# Shaping a minibinder for a cytochrome c domain-containing protein

The target, a cytochrome c domain-containing protein from Pseudomonadota: MKRSFARFAALGGLCFSLPGYAQMGMMGPGHMMMGMSMVRHHFVMANGIDPQYASAENPLQPSQPNLLSGKRLFEQNCARCHGPRGLGDGPDGKNLTPRPANIAAVSKMPMASDGYLLWTISEGGVPVGSAMPPFKGALREEDIWKIITYVRSL

The starting binder, a 69-residue minibinder: DEEEIEAALEKVYPDMTPDQKEYYKEMKAFFKETLRKAKSPEDRAKLRKRYRTFMRKLVEQVRREAAQQ

Predicted complex (target, then binder):
Amino acid sequence: MKRSFARFAALGGLCFSLPGYAQMGMMGPGHMMMGMSMVRHHFVMANGIDPQYASAENPLQPSQPNLLSGKRLFEQNCARCHGPRGLGDGPDGKNLTPRPANIAAVSKMPMASDGYLLWTISEGGVPVGSAMPPFKGALREEDIWKIITYVRSL
Amino acid sequence: DEEEIEAALEKVYPDMTPDQKEYYKEMKAFFKETLRKAKSPEDRAKLRKRYRTFMRKLVEQVRREAAQQ
């Protein structure tokens, strides 16, 4: 019987230093790559993107009408947490842990495929334990694509 | 393969921004740890492919940004 395993679990609070040391100091200095963005990136490295979304490709061109529509949708749905320029500095995000992502930066990172972004907005923080709401029930997929089109322009 | 991508990463490393350097270091460390823990050859192969894909994209991104300077 793994009594030592059970004792590890009992000791596992703040005293479990080895995996716990990876949490803050090893996640880096907290620059533009906030812990939340690395958590989702780690999830995707380990597991891939949810297969429902993984091969999705944005059907929209970055035309002026699509960008304007996407900007309006972003301001209405996203900017209160992510800020008007997507920097993660919105007033409704100040008390969230983890803080809202710098979407302008994240959308340029190597892992941010169209499927990654659709998945992130559609399912919100549920897969990774963050406070971002899922939008699949609140917005049509076409509107999420307009948001993605706009985010890519930031 | 991974050796070729690592050589390319080291070559572009001086041109990386601090965020790109942190991304590279974090993803490399996470890849190695996760690879050790992978339970099947299929999972390891998928992990290697994802790592190569993302690091290749990082190399391309660094090169593009350096050219825009």
């Amino acid at each position: 019987m793994k009594r030592s395993f059970a004792r590890f679990a009992a000791l596992g609070g703040l005293c479990f230093s080895l995996p716990g040391y990876a949490q803050m100091g090893m996640m880096g200095p907290g620059h533009m790559m906030m812990g939340m963005s690395m958590v989702r990136h780690h999830f995707v490295m380990a597991n891939g993107i949810d297969p429902q979304y993984a091969s999705a490709e944005n059907p929209l061109q970055p035309s002026q009408p699509n960008l304007l529509s996407g900007k309006r949708l972003f301001e209405q749905n996203c900017a209160r947490c992510h800020g008007p320029r997507g920097l993660g500095d919105g007033p409704d995000g100040k008390n969230l842990t983890p803080r809202p992502a710098n979407i302008a930066a994240v959308s340029k990172m190597p892992m941010a495929s169209d499927g990654y972004l659709l998945w992130t907005i559609s399912e919100g923080g549920v897969p990774v334990g963050s406070a971002m709401p899922p939008f699949k029930g609140a917005l049509r997929e076409e509107d999420i694509w307009k948001i993605i089109t706009y985010v890519r322009s930031l | 393969d991974e050796e070729e991508i690592e050589a390319a990463l080291e070559k572009v490393y001086p041109d990386m921004t601090p965020d790109q350097k942190e991304y590279y270091k974090e993803m490399k460390a996470f890849f190695k740890e996760t690879l050790r823990k992978a339970k099947s050859p299929e999972d390891r192969a998928k992990l290697r492919k994802r790592y190569r894909t993302f690091m290749r994209k990082l190399v391309e991104q660094v090169r593009r940004e350096a050219a825009q300077q």

The site is rich in methionine. It includes the target's helical residues M34, M38, H41, H42, V44, M45 and A46, and its loop residues M109, P110 and M111. The binder meets it with helices 2 and 3.

All structures and outcomes here are computed, and none comes from an experiment. Each mutant is made from the running best, initially the starting binder, and compared with it.

## Binder helices 2 and 3

Problem: Briefly, what do T34K and L47M do to binding?

Solution: They are predicted to impair it. Binder position 34, in helix 2, only grazes target A46 as either threonine or lysine. In helix 3, L47 packs against target M45, whereas methionine just brushes M45 and A46. Looser packing may be the cost, though the swaps are not tested separately. Both are dropped.

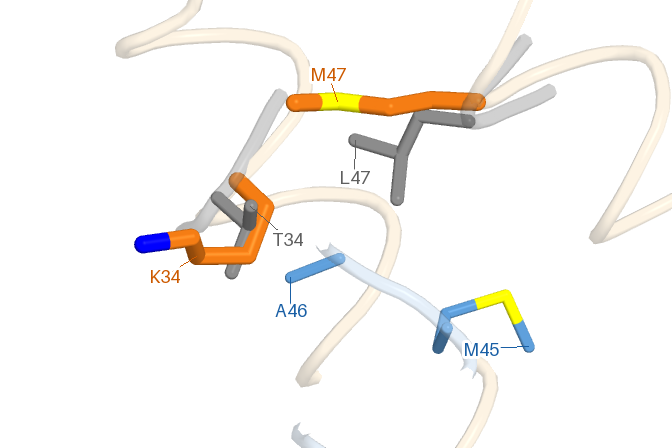
L47M and T34K near target M45 and A46, with old side chains in gray, new ones in orange and target residues in blue. The close-ups each come from a single predicted structure, whose polar contacts are dashed; the discussion ignores those that don't recur across predictions.

Problem: Are F30Y, L47F and F54W worth making together?

Solution: Probably not; binding is predicted to fall. In the running best, F30 lies against target H42, M45 and A46, L47 against M45, and F54 against V44 and M111. The mutant has no reliable pose. Enlarging all three side chains may crowd the interface, but none can be singled out.

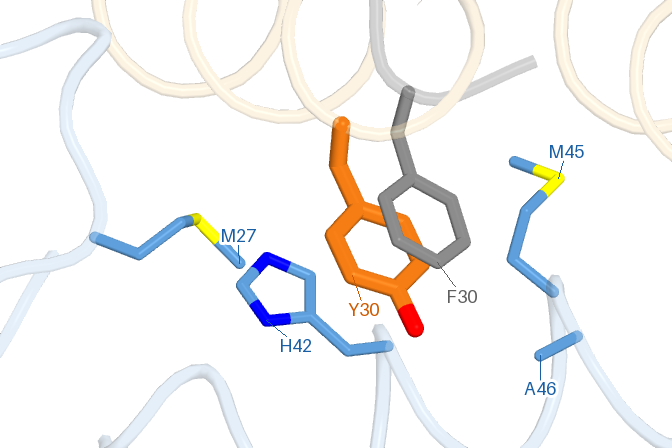
F30Y with target H42, M45 and A46.

Problem: How would D19E, E26R and K57I change the interaction?

Solution: They are expected to weaken it greatly. Binder D19 packs on target M32 and hydrogen-bonds to its backbone, E26 touches target M38, and K57 rests on target P110. The swaps alter reach or charge at each spot, but the mutant cannot be placed confidently, so the cause stays open. The starting binder remains the running best.

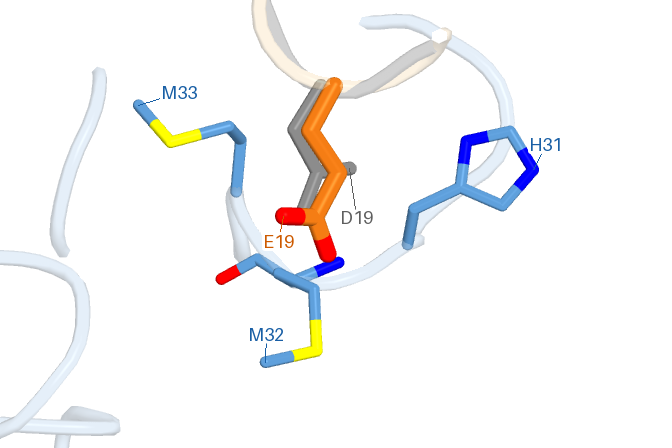
D19E, laid onto the earlier pose, with target H31, M32 and M33.

## Around the target's P110 loop

Problem: What do Y23F and Q61I mean for binding?

Solution: They are predicted to improve it. In helix 2, Y23 contacts target M38, H41, M109 and P110; phenylalanine keeps all but M38 and adds M111. In helix 3, Q61 hydrogen-bonds to the backbone of target K108, while isoleucine packs on P110 instead. Both swaps remove polar groups, which plausibly suits a loop of methionine and proline, though this mutant cannot divide the credit. Both carry forward.

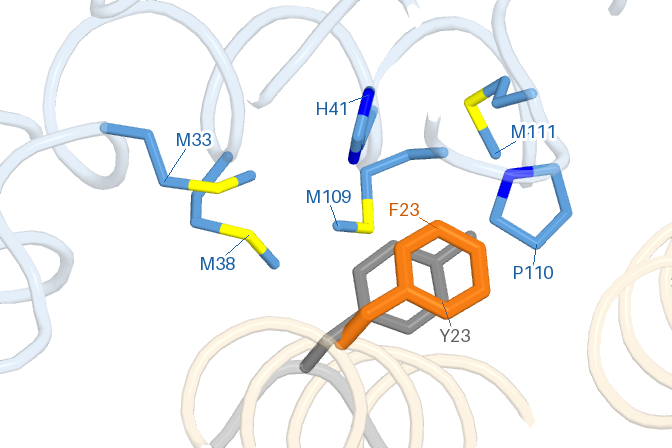
Y23F with target M38, H41, M109, P110 and M111.

Problem: Is F54Y worth making in the binder?

Solution: Probably, yes; a gain in binding is predicted. In the running best, this helix 3 ring touches target V44, M45, P110 and M111. Tyrosine keeps all but M45, and no hydrogen bond appears for its hydroxyl, so the contacts do not explain the gain. Y54 joins the running best.

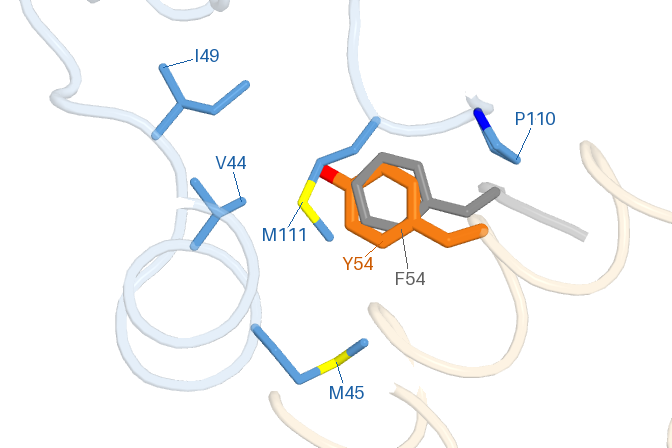
F54Y with target V44, M45, P110 and M111.

Problem: How would K57R change the interaction?

Solution: It likely would not change the predicted binding. Binder K57 packs on target P110. Arginine does too, and adds a hydrogen bond to that residue's backbone. Such a bond may gain little if it merely replaces one to water. K57 stays.

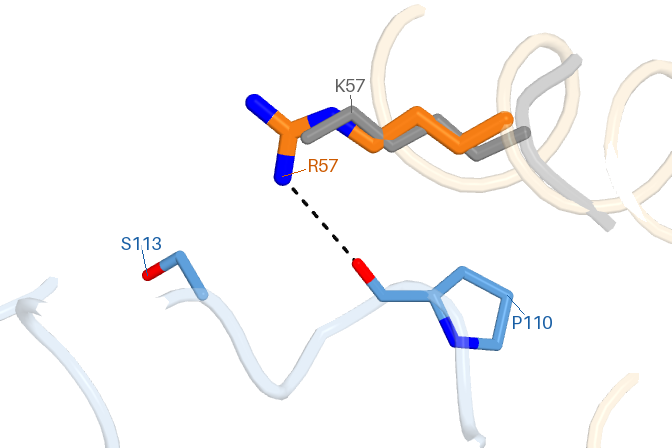
K57R with target P110 and S113.

Problem: In short, what does F23Y do to binding?

Solution: It is predicted to impair it. Binder F23 now packs on target M34, H41, M109 and P110, and tyrosine loses M34. Its hydroxyl makes no evident hydrogen bond and may be costly to shield from water here. This isolates one swap of the earlier pair and supports keeping F23.

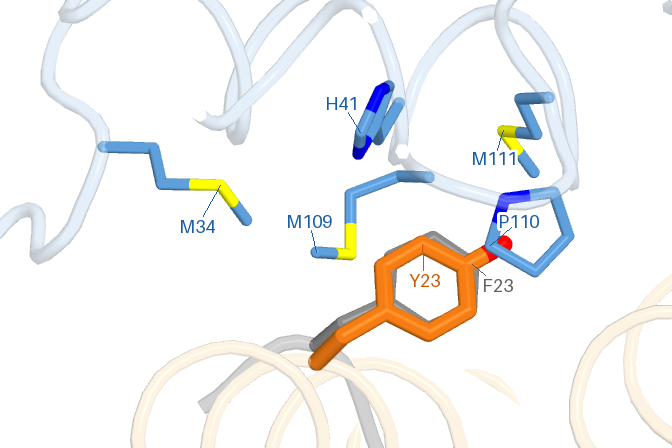
F23Y with target M34, H41, M109 and P110.

## From target M34 to G48, and across to the loop

Problem: Is there a case for F30L?

Solution: Probably not; weaker binding is predicted. Binder F30 spans target H42, M45 and A46, while leucine touches only H41 and H42. Binder M27 picks up target M111 and binder T34 picks up A46, but binder R50 stops packing on M45 and N47. A broad ring seems to cover this helical surface better, and F30 stays.

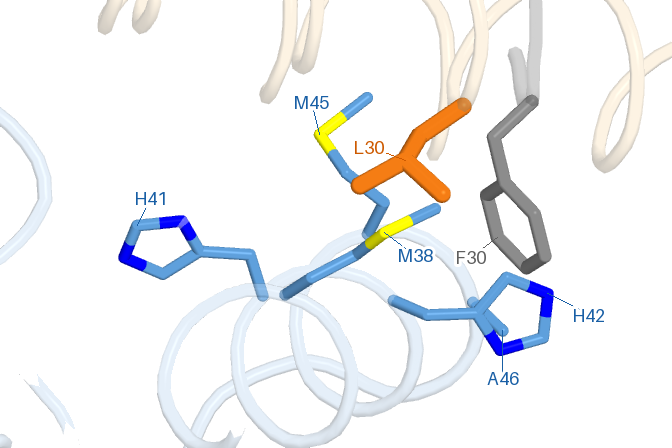
F30L with target H41, H42, M45 and A46.

Problem: How would E22N, R50H and I61A alter the interaction?

Solution: They are expected to weaken it sharply. Binder E22 touches target M34, and I61 touches P110. R50, in helix 3, hydrogen-bonds to the backbone of target V44, M45 and A46 and packs along M45, N47 and G48. All three replacements are shorter and may fall short of these partners, but no dependable pose emerges to check. The running best is unchanged.

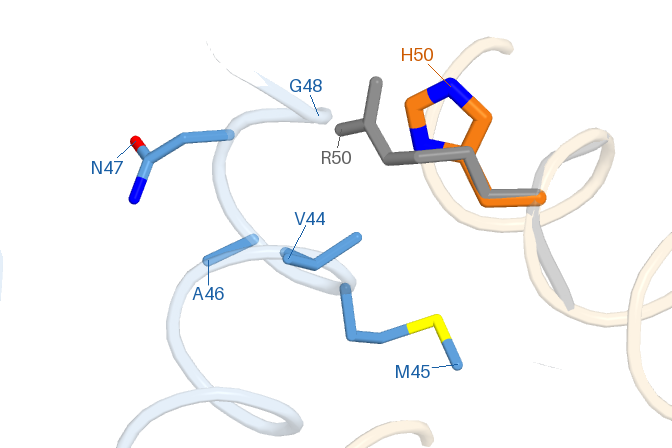
R50H, laid onto the earlier pose, with target V44 through G48.

Problem: Briefly, what follows for binding from E22Y, Y54R and L58Q?

Solution: A large loss is predicted. Binder E22 lies on target M34, Y54 on V44, P110 and M111, and L58 on P110. Putting charged and polar groups against that nonpolar patch is a plausible cause, but the mutant's pose is uncertain and the swaps cannot be separated. None is kept.

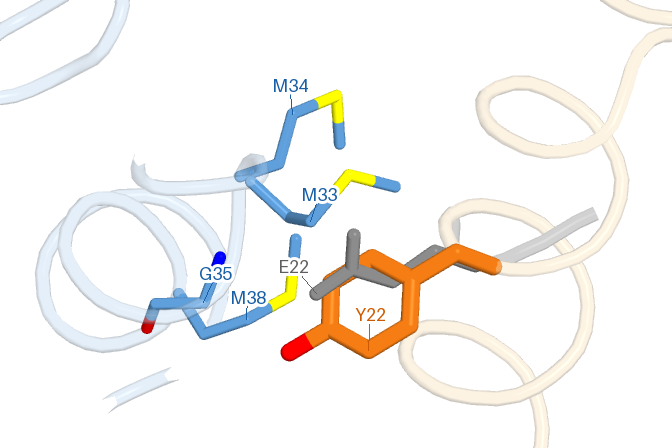
E22Y, laid onto the earlier pose, with target M33, M34, G35 and M38.

Problem: Is I61V worth making?

Solution: Probably not; binding is predicted to fall steeply. Binder I61 packs on target P110, whereas valine, one carbon smaller, holds no lasting contact with the target. A new contact between binder M27 and target M111 does not compensate. Hydrophobicity alone seems insufficient here without the reach to meet the proline. I61 stays.

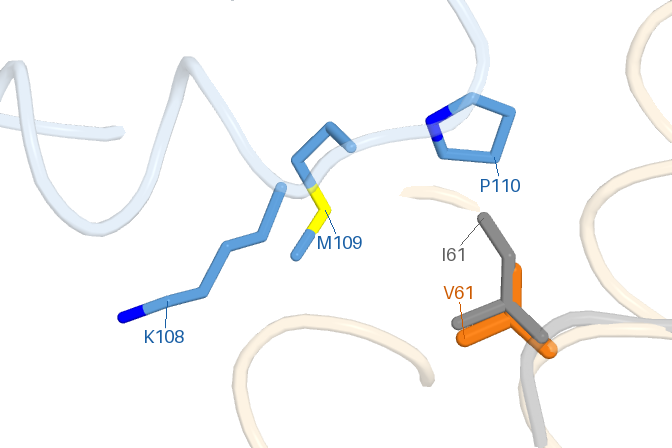
I61V with target K108, M109 and P110.

Problem: How would E22D change the interaction?

Solution: Predicted binding stays about the same. In binder helix 2, E22 touches target M34, and the shorter aspartate touches M33 instead. Trading one methionine neighbor for another appears to cost little. The running best keeps E22.

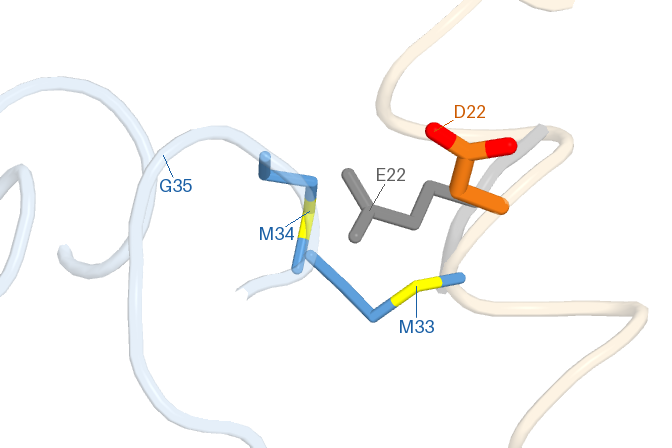
E22D with target M33, M34 and G35.

Problem: What does R50S do to binding?

Solution: It is predicted to impair it. Serine still packs on target M45 and bonds to its backbone. It loses arginine's bonds to V44 and A46, and its packing on N47 and G48, although binder M27 gains target M111. Backbone carbonyls at a helix end tend to be free to accept hydrogen bonds, and arginine's long, donor-rich side chain probably serves them better. R50 stays.

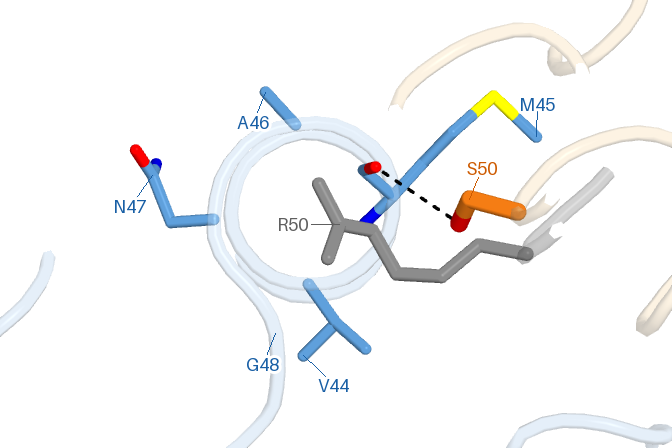
R50S with target V44 through G48.

## Binder helix 2 beside target H42 and M45

Problem: Is E26D worth making?

Solution: Probably, yes; stronger binding is predicted. Binder E26 packs on target M38. Aspartate keeps that contact, and also packs against target H42 and hydrogen-bonds to it. The charge is unchanged, so the shorter side chain likely places its carboxylate better for the histidine. D26 carries forward.

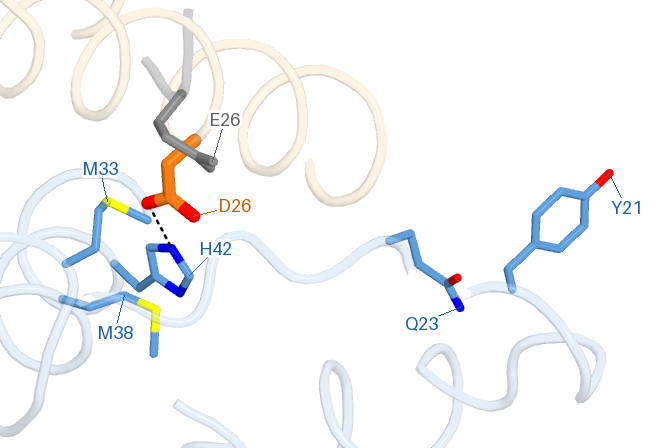
E26D with target M38 and H42.

Problem: How would M27L, F30Y and P41E change the interaction?

Solution: They are expected to strengthen it. Binder M27 contacts target H41, H42 and M45, while leucine contacts M45 and M111, linking the target's helix and loop. Binder Y30 keeps H42 and M45 but leaves A46. Binder position 41, in helix 3, has no stable target contact before or after.

Elsewhere, binder E22 gains target M38 and binder F31 gains M45, while binder L47 leaves M45 and R50 loses its bond to V44. The repacking may help, but no single swap earns the credit. All three carry forward, including F30Y, which earlier belonged to a mutant with weaker predicted binding.

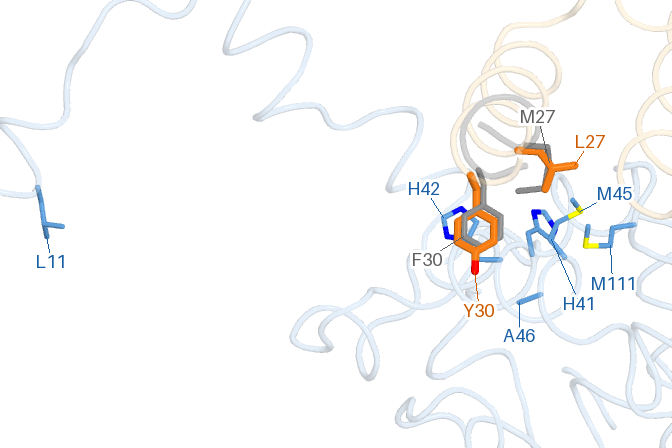
M27L and F30Y with target H41, H42, M45, A46 and M111.

## Binder position 23 and its surroundings

Problem: Briefly, what does F23Y do to binding in this new setting?

Solution: It is again predicted to impair it. Both rings contact target H41, M109 and P110, but their neighbors differ. Binder L27 trades target M45 and M111 for H41, binder E22 loses M34, and binder L47 regains M45. The hydroxyl may unsettle nearby packing even when the ring keeps its partners. F23 stays.

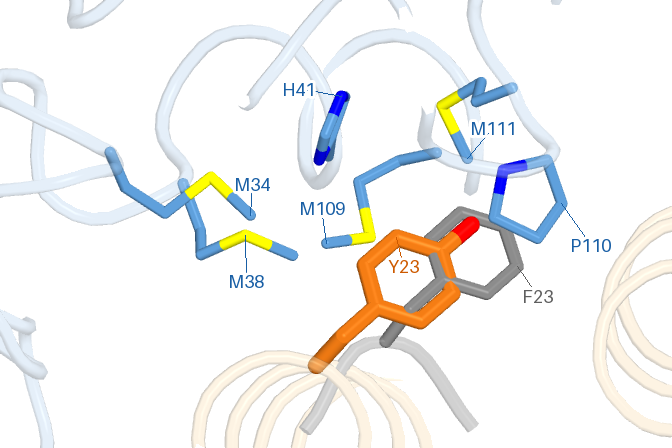
F23Y with target H41, M109, P110 and M111.

Problem: Are F23L and L58V worth making together?

Solution: Probably not; a large drop in binding is predicted. Binder L23 keeps target M109 and picks up M38, but loses H41 and P110. V58 still touches P110, as L58 does. The pose shifts: binder E22 and D26 come off target M38, and E22 off M34, despite new contacts from binder L27, Y30 and L47. The smaller side chains may seat the loop poorly, though their shares are unknown. Both are dropped.

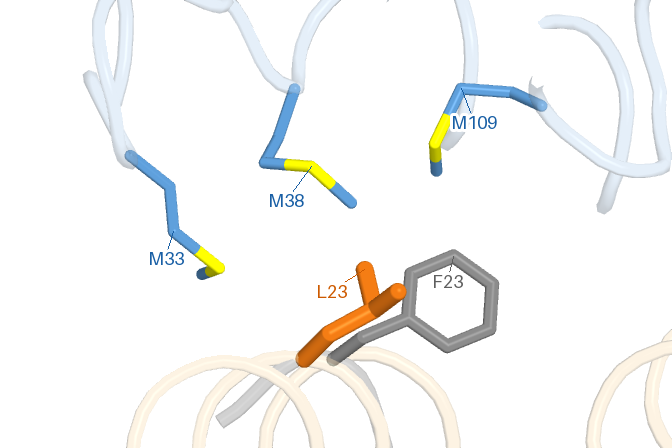
F23L, with the old binder laid onto the new pose, beside target M33, M38 and M109.

Problem: How would K11A, F23Y and K57Q change the interaction?

Solution: They are expected to weaken it greatly. Binder position 11, in helix 1, has no steady contact either way. Y23 keeps target H41, M109 and P110, and Q57 keeps P110. Binder D26 stops packing on target H42, E22 moves from M34 and M38 to M33, and L27 gains M38 and H41. F23Y alone is unfavorable, but the contacts do not clearly explain the size of this loss. None is kept.

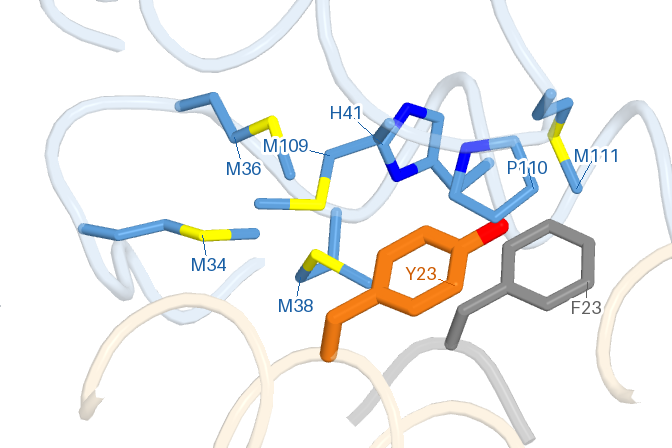
F23Y with target M34, M38, H41, M109 and P110.

## The whole interface

The best design overall carries Y23F, E26D, M27L, F30Y, P41E, F54Y and Q61I. Its interface is modelled with confidence, and it is predicted to bind far better than the starting binder.

Its sequence: DEEEIEAALEKVYPDMTPDQKEFYKDLKAYFKETLRKAKSEEDRAKLRKRYRTYMRKLVEIVRREAAQQ

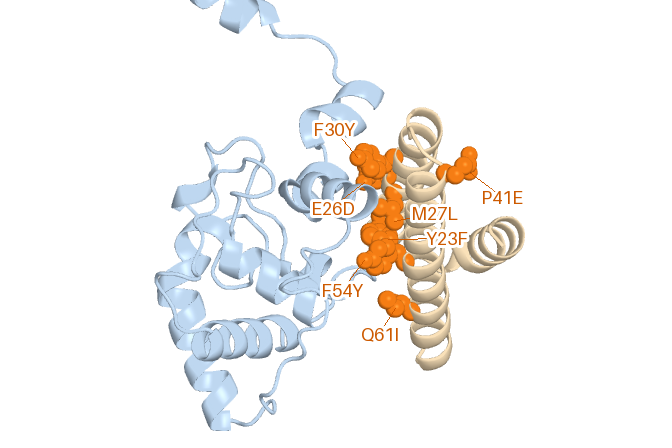
The final complex, with the target in pale blue, the binder in pale orange and side chains that differ from the start as orange spheres.

The predictions favor close, mostly nonpolar packing around the target's P110 loop. That means phenylalanine at binder position 23, tyrosine at 54 and an isoleucine long enough to reach P110 from 61. Binder L58 shares that surface and L27 links M111 to M45, though neither is tested alone.

Along the target's helix, they favor an aromatic ring at binder position 30 over H42 and M45, aspartate at 26 to bond with H42, and arginine at 50 to bond with the backbone of M45 and A46. Binder position 22 accepts either acidic residue, and 57 either lysine or arginine.

The swaps to avoid, by these predictions, are tyrosine at binder position 23, leucine at 30, serine at 50 and valine at 61. Grouped swaps also caution against enlarging 30, 47 and 54 at once, shrinking 23 and 58 together, or putting arginine at 54 with glutamine at 58.